Designing a nanobody against L-rhamnose mutarotase

This site on L-rhamnose mutarotase from Gammaproteobacteria mixes acidic, basic and hydrophobic side chains across loops, short strands and a helix. A binder has to cover the greasy parts while giving partners to the polar groups it strips of water.

Target sequence: MSQTQQYCLILTLRDDAELIRQYDEYHQAGNVWPEVIKNICESGILDMQIYRHGEILVLLITASELFSFENMALRDRNNPKVVEWEQLMNRFHAVDDMTTTHKKWNVAKNVFDLKQHLISKG

Starting nanobody: QVQLVESGGGLVQAGGSLRLSCAASGFTVSTNNMHWYRQAPGKEREWVAAIAKGSGNTHYADSVKGRFTISRDNAKNTVYLQMNSLKPEDTAVYYCNVEGIDDDGQIHFYWGQGTQVTVSA

Every structure and every effect on binding described here comes from computation, and none from measurement. Numbering runs sequentially along each chain, without an antibody scheme.

In the starting model, the nanobody's CDR2 meets target E65 and L66, its framework lies against the helix bearing target E70, L74 and R77, and its CDR3 reaches target F69 and V107. Each design is built on and compared with the current lead, initially this nanobody.

1. G105W, in CDR3, is predicted to weaken binding greatly. The glycine forms a backbone hydrogen bond with target V107, whereas tryptophan yields no reliable model of the complex. The loop may be unable to accommodate so large a ring, and the change is dropped.

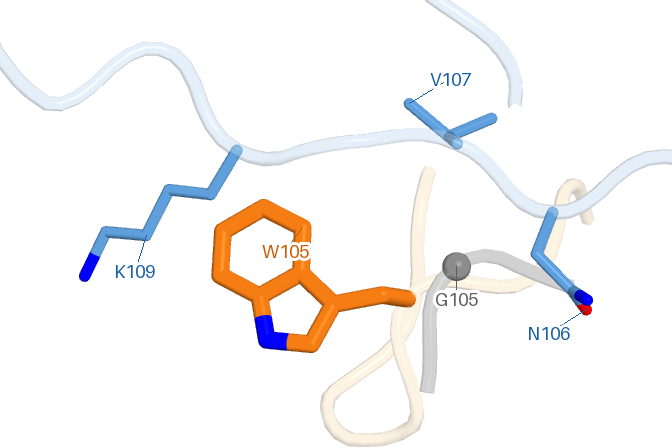
G105W near target N106, V107 and K109, with the old side chain gray, the new one orange and target residues blue. The close-ups each come from a single predicted structure, whose polar contacts are dashed; the description keeps to bonds found in a majority of the models.

2. G105A with F109S, both in CDR3, leaves predicted binding about the same. Alanine trades the backbone bond for packing against target V107, A108 and K109. Serine gives up the ring's contacts with target F69 and H102 and only grazes target E70. Binder I101 moves from target V107 to Y7, and binder D103 gains a backbone hydrogen bond to target K109. Gains may offset losses, but neither change is isolated, and neither is kept.

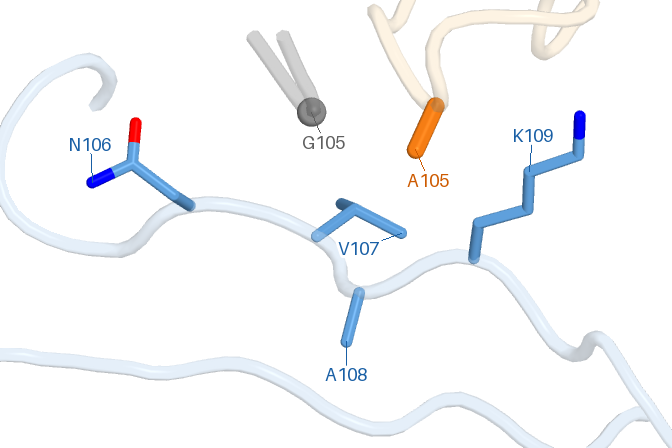
G105A beside target N106, V107, A108 and K109.

3. G105D is computed to be strongly unfavorable. The glycine's backbone pairing with target V107 gives way to a complex that cannot be placed confidently. Since alanine is accommodated, at least alongside F109S, the position may accept only very small residues. The starting nanobody remains the current lead.

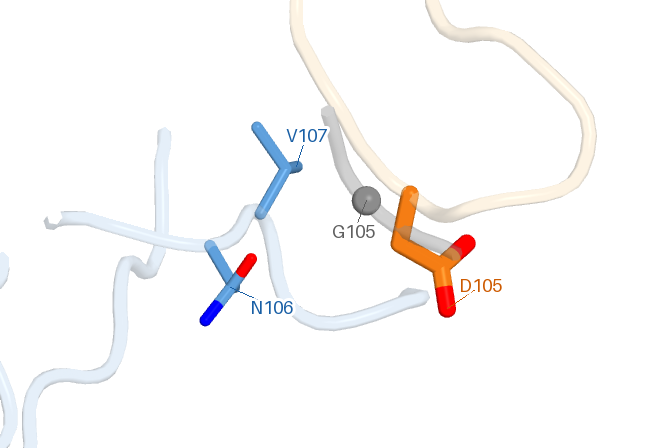
G105D with target N106 and V107.

4. E99F, in CDR3, is predicted to weaken binding sharply and is discarded. The glutamate rests against target S68 and F69 and hydrogen-bonds to the backbone of target F69 and E70. A carboxylate suits the exposed amide groups at the start of a helix. Phenylalanine cannot make those bonds, which plausibly explains why no dependable pose emerges.

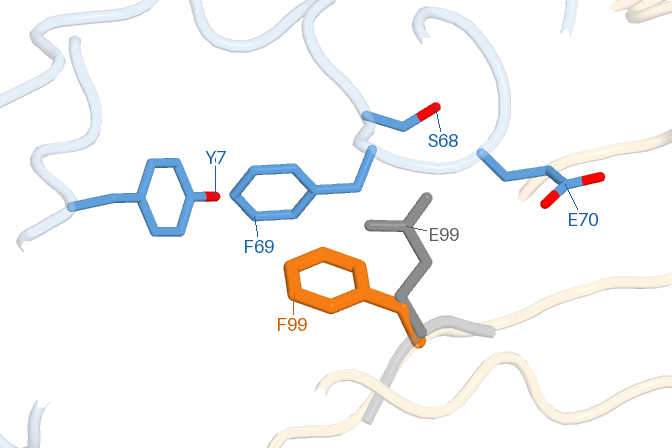
E99F among target Y7, S68, F69 and E70.

5. H108L, also in CDR3, is predicted to strengthen binding. Neither residue touches the target consistently, and the only difference elsewhere is that binder W47 stops packing against target L66. The contacts do not explain the gain. This design becomes the current lead.

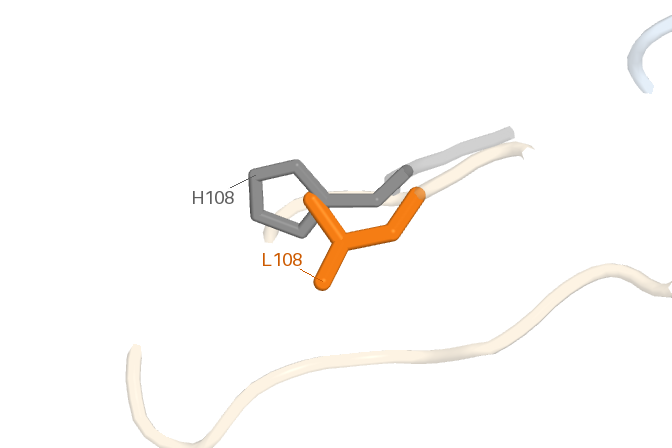
H108L, with no target residue near enough to draw.

6. M34I, in CDR1, is computed to be neutral. Both hydrophobic side chains lack a lasting target contact, consistent with a swap that leaves the interface alone. Methionine stays.

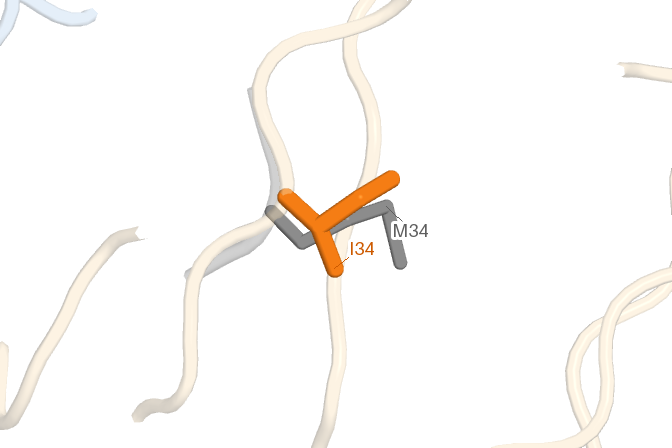
M34I, with no target residue within drawing range.

7. N33D, in CDR1, is computed to be unfavorable and is not kept. Both residues hydrogen-bond to target Q5, so a lost contact is not the explanation. The added negative charge may sit poorly near target E65.

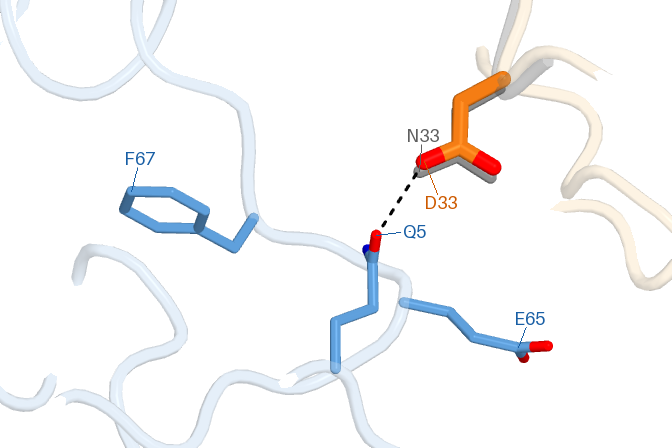
N33D near target Q5, E65 and F67.

8. With H59M, in CDR2, binding is predicted to strengthen. Histidine hydrogen-bonds to target E65 and lies against both it and L66, while methionine keeps only the L66 contact. Binder N33 and A50 now also touch that leucine, and N33 switches its hydrogen bond from target Q5 to the backbone of target E65. A flexible, nonpolar side chain may let the binder settle more closely around the leucine. H59M joins H108L in the current lead.

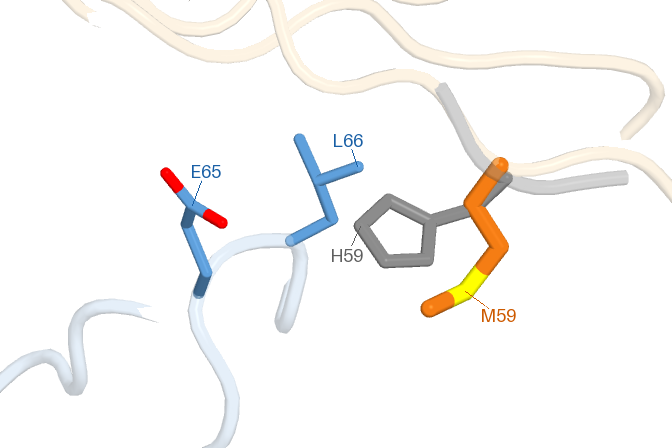
H59M beside target E65 and L66.

9. G105P is predicted to weaken binding severely, so glycine stays. No trustworthy pose replaces the one with the backbone bond to target V107. Proline restricts the backbone and lacks an amide hydrogen, either of which could disrupt this part of the loop.

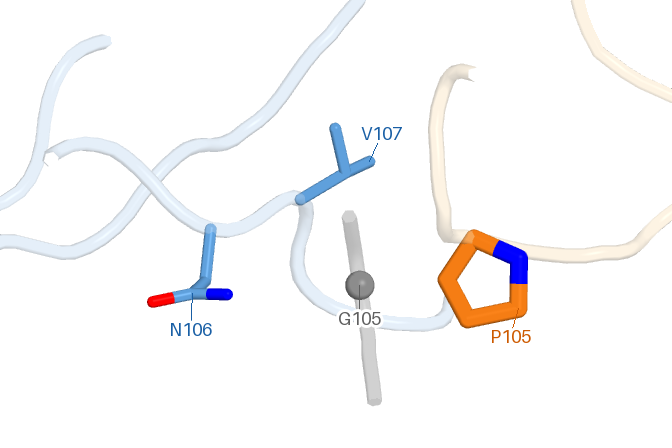
G105P overlaid on the earlier design's pose, with target N106 and V107.

10. F109Y makes little difference to predicted binding. Tyrosine retains the packing against target F69 and E70 but loses target H102, while binder H35 picks up target S68. The ring seems to do similar work with or without a hydroxyl, and the current lead stands.

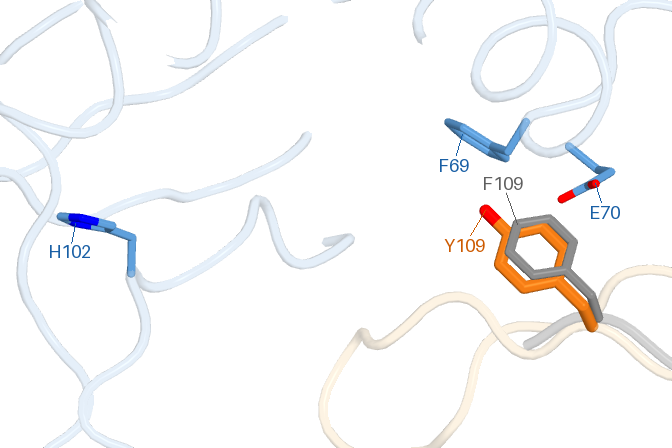
F109Y with target F69, E70 and H102.

11. A52L, in CDR2, is computed to be highly unfavorable and is dropped. Alanine sits against target E65 and L66, and the leucine variant has no convincing docked arrangement. A space that fits a methyl group probably cannot take a larger, branched side chain.

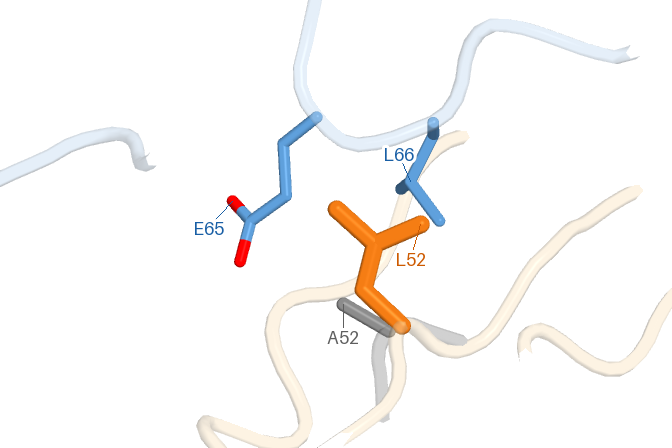
A52L overlaid on the earlier design's pose, beside target E65 and L66.

12. N33Y is predicted to weaken binding greatly. Asparagine bonds to the backbone of target E65 and touches target L66, but with tyrosine the binder's placement becomes uncertain. The ring may be too bulky to substitute for a short amide. Asparagine is retained.

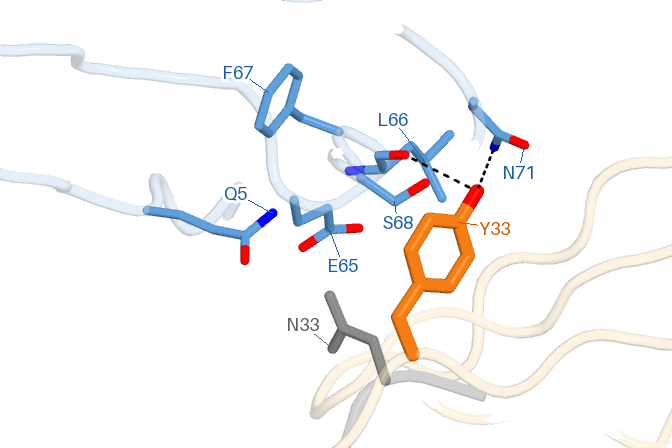
N33Y among target Q5, E65, L66, F67, S68 and N71.

13. Together, N33V and E99F are computed to be strongly unfavorable. Both remove side chains that hydrogen-bond to the target backbone, at E65 and at F69 and E70 respectively, and no reliable complex results. E99F is already very damaging alone in the predictions, so valine's own effect is unknown. Neither is kept.

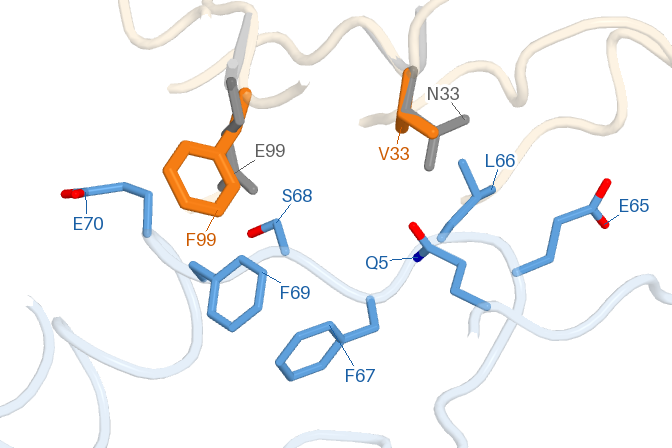
N33V and E99F overlaid on the earlier design's pose, with target Q5 and E65 through E70.

14. T58I, in CDR2, leaves computed binding essentially unchanged. Either residue only brushes target L66, so the extra hydrophobic surface apparently has little to cover. Threonine stays.

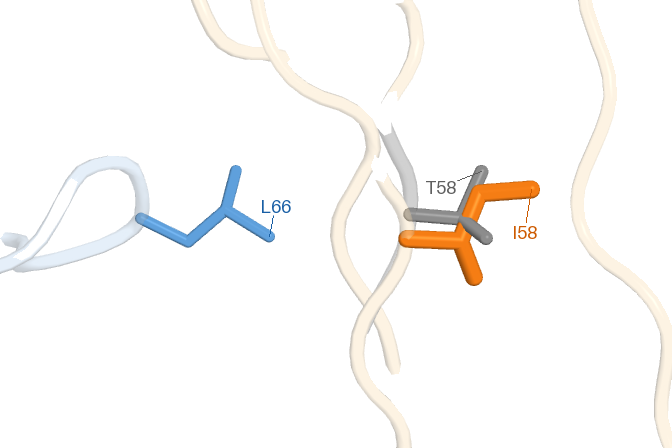
T58I near target L66.

15. S30R in CDR1 with I107W in CDR3 is predicted to strengthen binding. Position 30 has no persistent target contact before or after. Tryptophan keeps isoleucine's contacts with target F69 and V107 and extends to target Y7. Binder G105 shifts its backbone bond from target V107 to N110, while binder N33 and I101 lose their packing against target L66 and V107, respectively. Broader coverage of a hydrophobic patch is a plausible reason, though the two changes cannot be separated. Both enter the current lead.

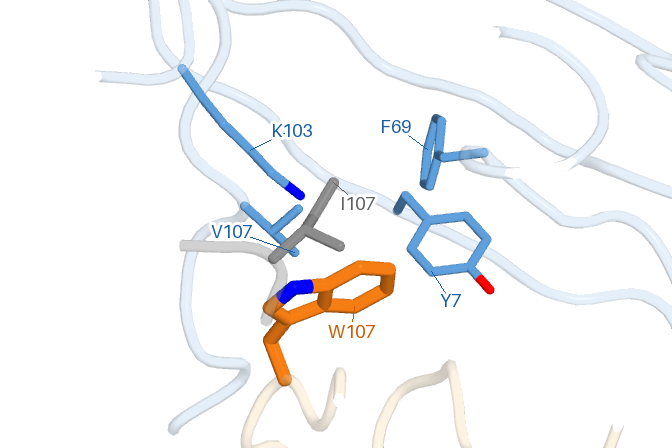
I107W with target Y7, F69, K103 and V107, the old binder overlaid on the new pose.

16. N33K with the CDR3 change D104H is computed to be very unfavorable. Lysine replaces the bond to the target E65 backbone with bonds to target Y7 and the F67 backbone, and touches target L66. Binder A50 loses that leucine, while binder N57 gains packing against target E65. Position 104 skims target K109 and N110 either way. The contacts do not readily explain the loss, although burying lysine's charge or removing an acid near target K109 could be costly. Both changes are dropped.

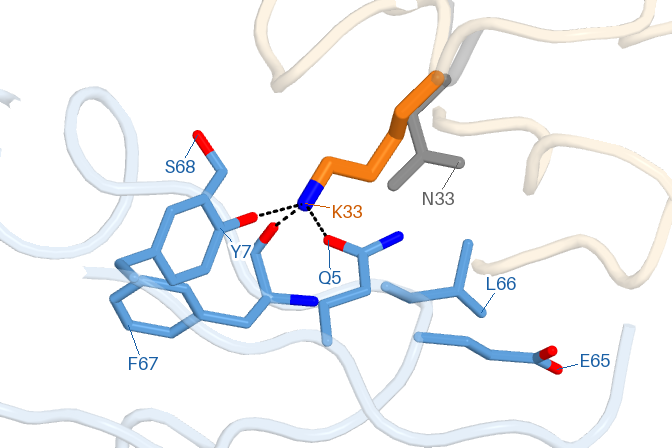
N33K among target Q5, Y7 and E65 through S68.

17. F109D is predicted to weaken binding. Phenylalanine lies against target E70, so aspartate brings like charges together. It does form a salt bridge with target K103, and binder I101, D103 and W107 gain contacts with target V107, K109 and L9, respectively, but binder G105 loses its bond to target N110. Because serine is tolerated here in an earlier paired change, repulsion seems a likelier cause than loss of the ring. Phenylalanine stays.

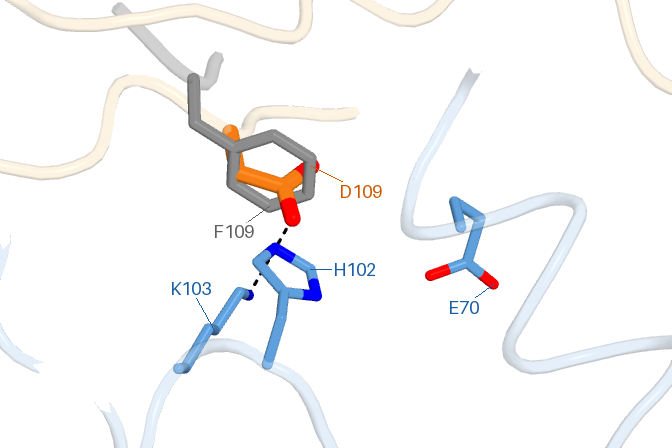
F109D with target E70, H102 and K103.

18. D104Q is computed to be neutral and is not adopted. Both residues make only glancing contact with target K109 and N110. The acid appears dispensable, which points toward N33K as the problem in design 16, although histidine is never tested alone.

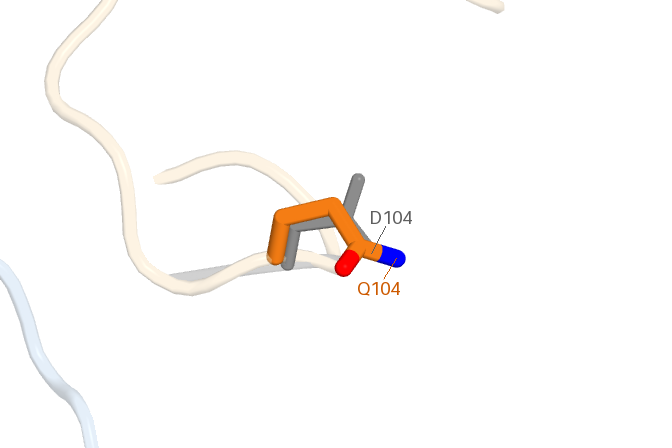
D104Q, with no target residue close enough to show.

The best design overall is design 15, carrying S30R, H59M, I107W and H108L. It is predicted to bind far more strongly than the start, and its modelled interface is moderately confident.

Final sequence: QVQLVESGGGLVQAGGSLRLSCAASGFTVRTNNMHWYRQAPGKEREWVAAIAKGSGNTMYADSVKGRFTISRDNAKNTVYLQMNSLKPEDTAVYYCNVEGIDDDGQWLFYWGQGTQVTVSA

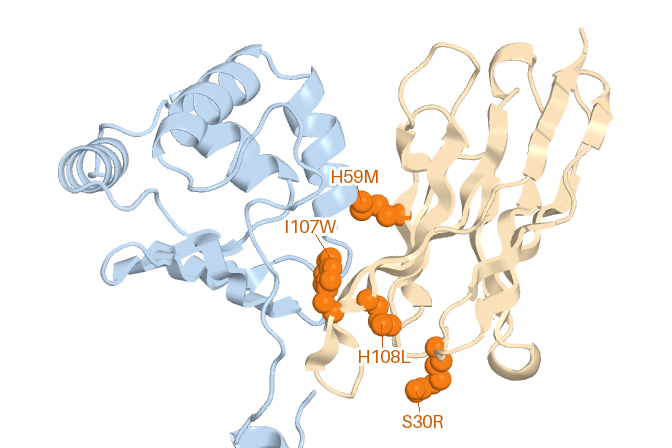
The final complex, with the target pale blue, the binder pale orange and side chains that differ from the start as orange spheres.

The predictions favor a binder that satisfies the target's backbone with polar side chains: glutamate at 99 for target F69 and E70, and a small, neutral asparagine at 33 for target E65. They appear to favor a large aromatic at binder 107, over target Y7, F69 and V107, though it is tested only with S30R. Methionine at binder 59 and leucine at 108 are also favored, perhaps indirectly, since neither is a steady contact in the final model. Binder S55 and N57 bond to target E65, binder Y37 engages target S68 and the adjoining helix, and binder E44 pairs with target R77, but these positions are never varied.

The predictions also favor keeping binder 52 and 105 small, with no proline at 105. They argue against an acid at binder 109 beside target E70, charge or bulk at binder 33, and a nonpolar ring in place of binder E99.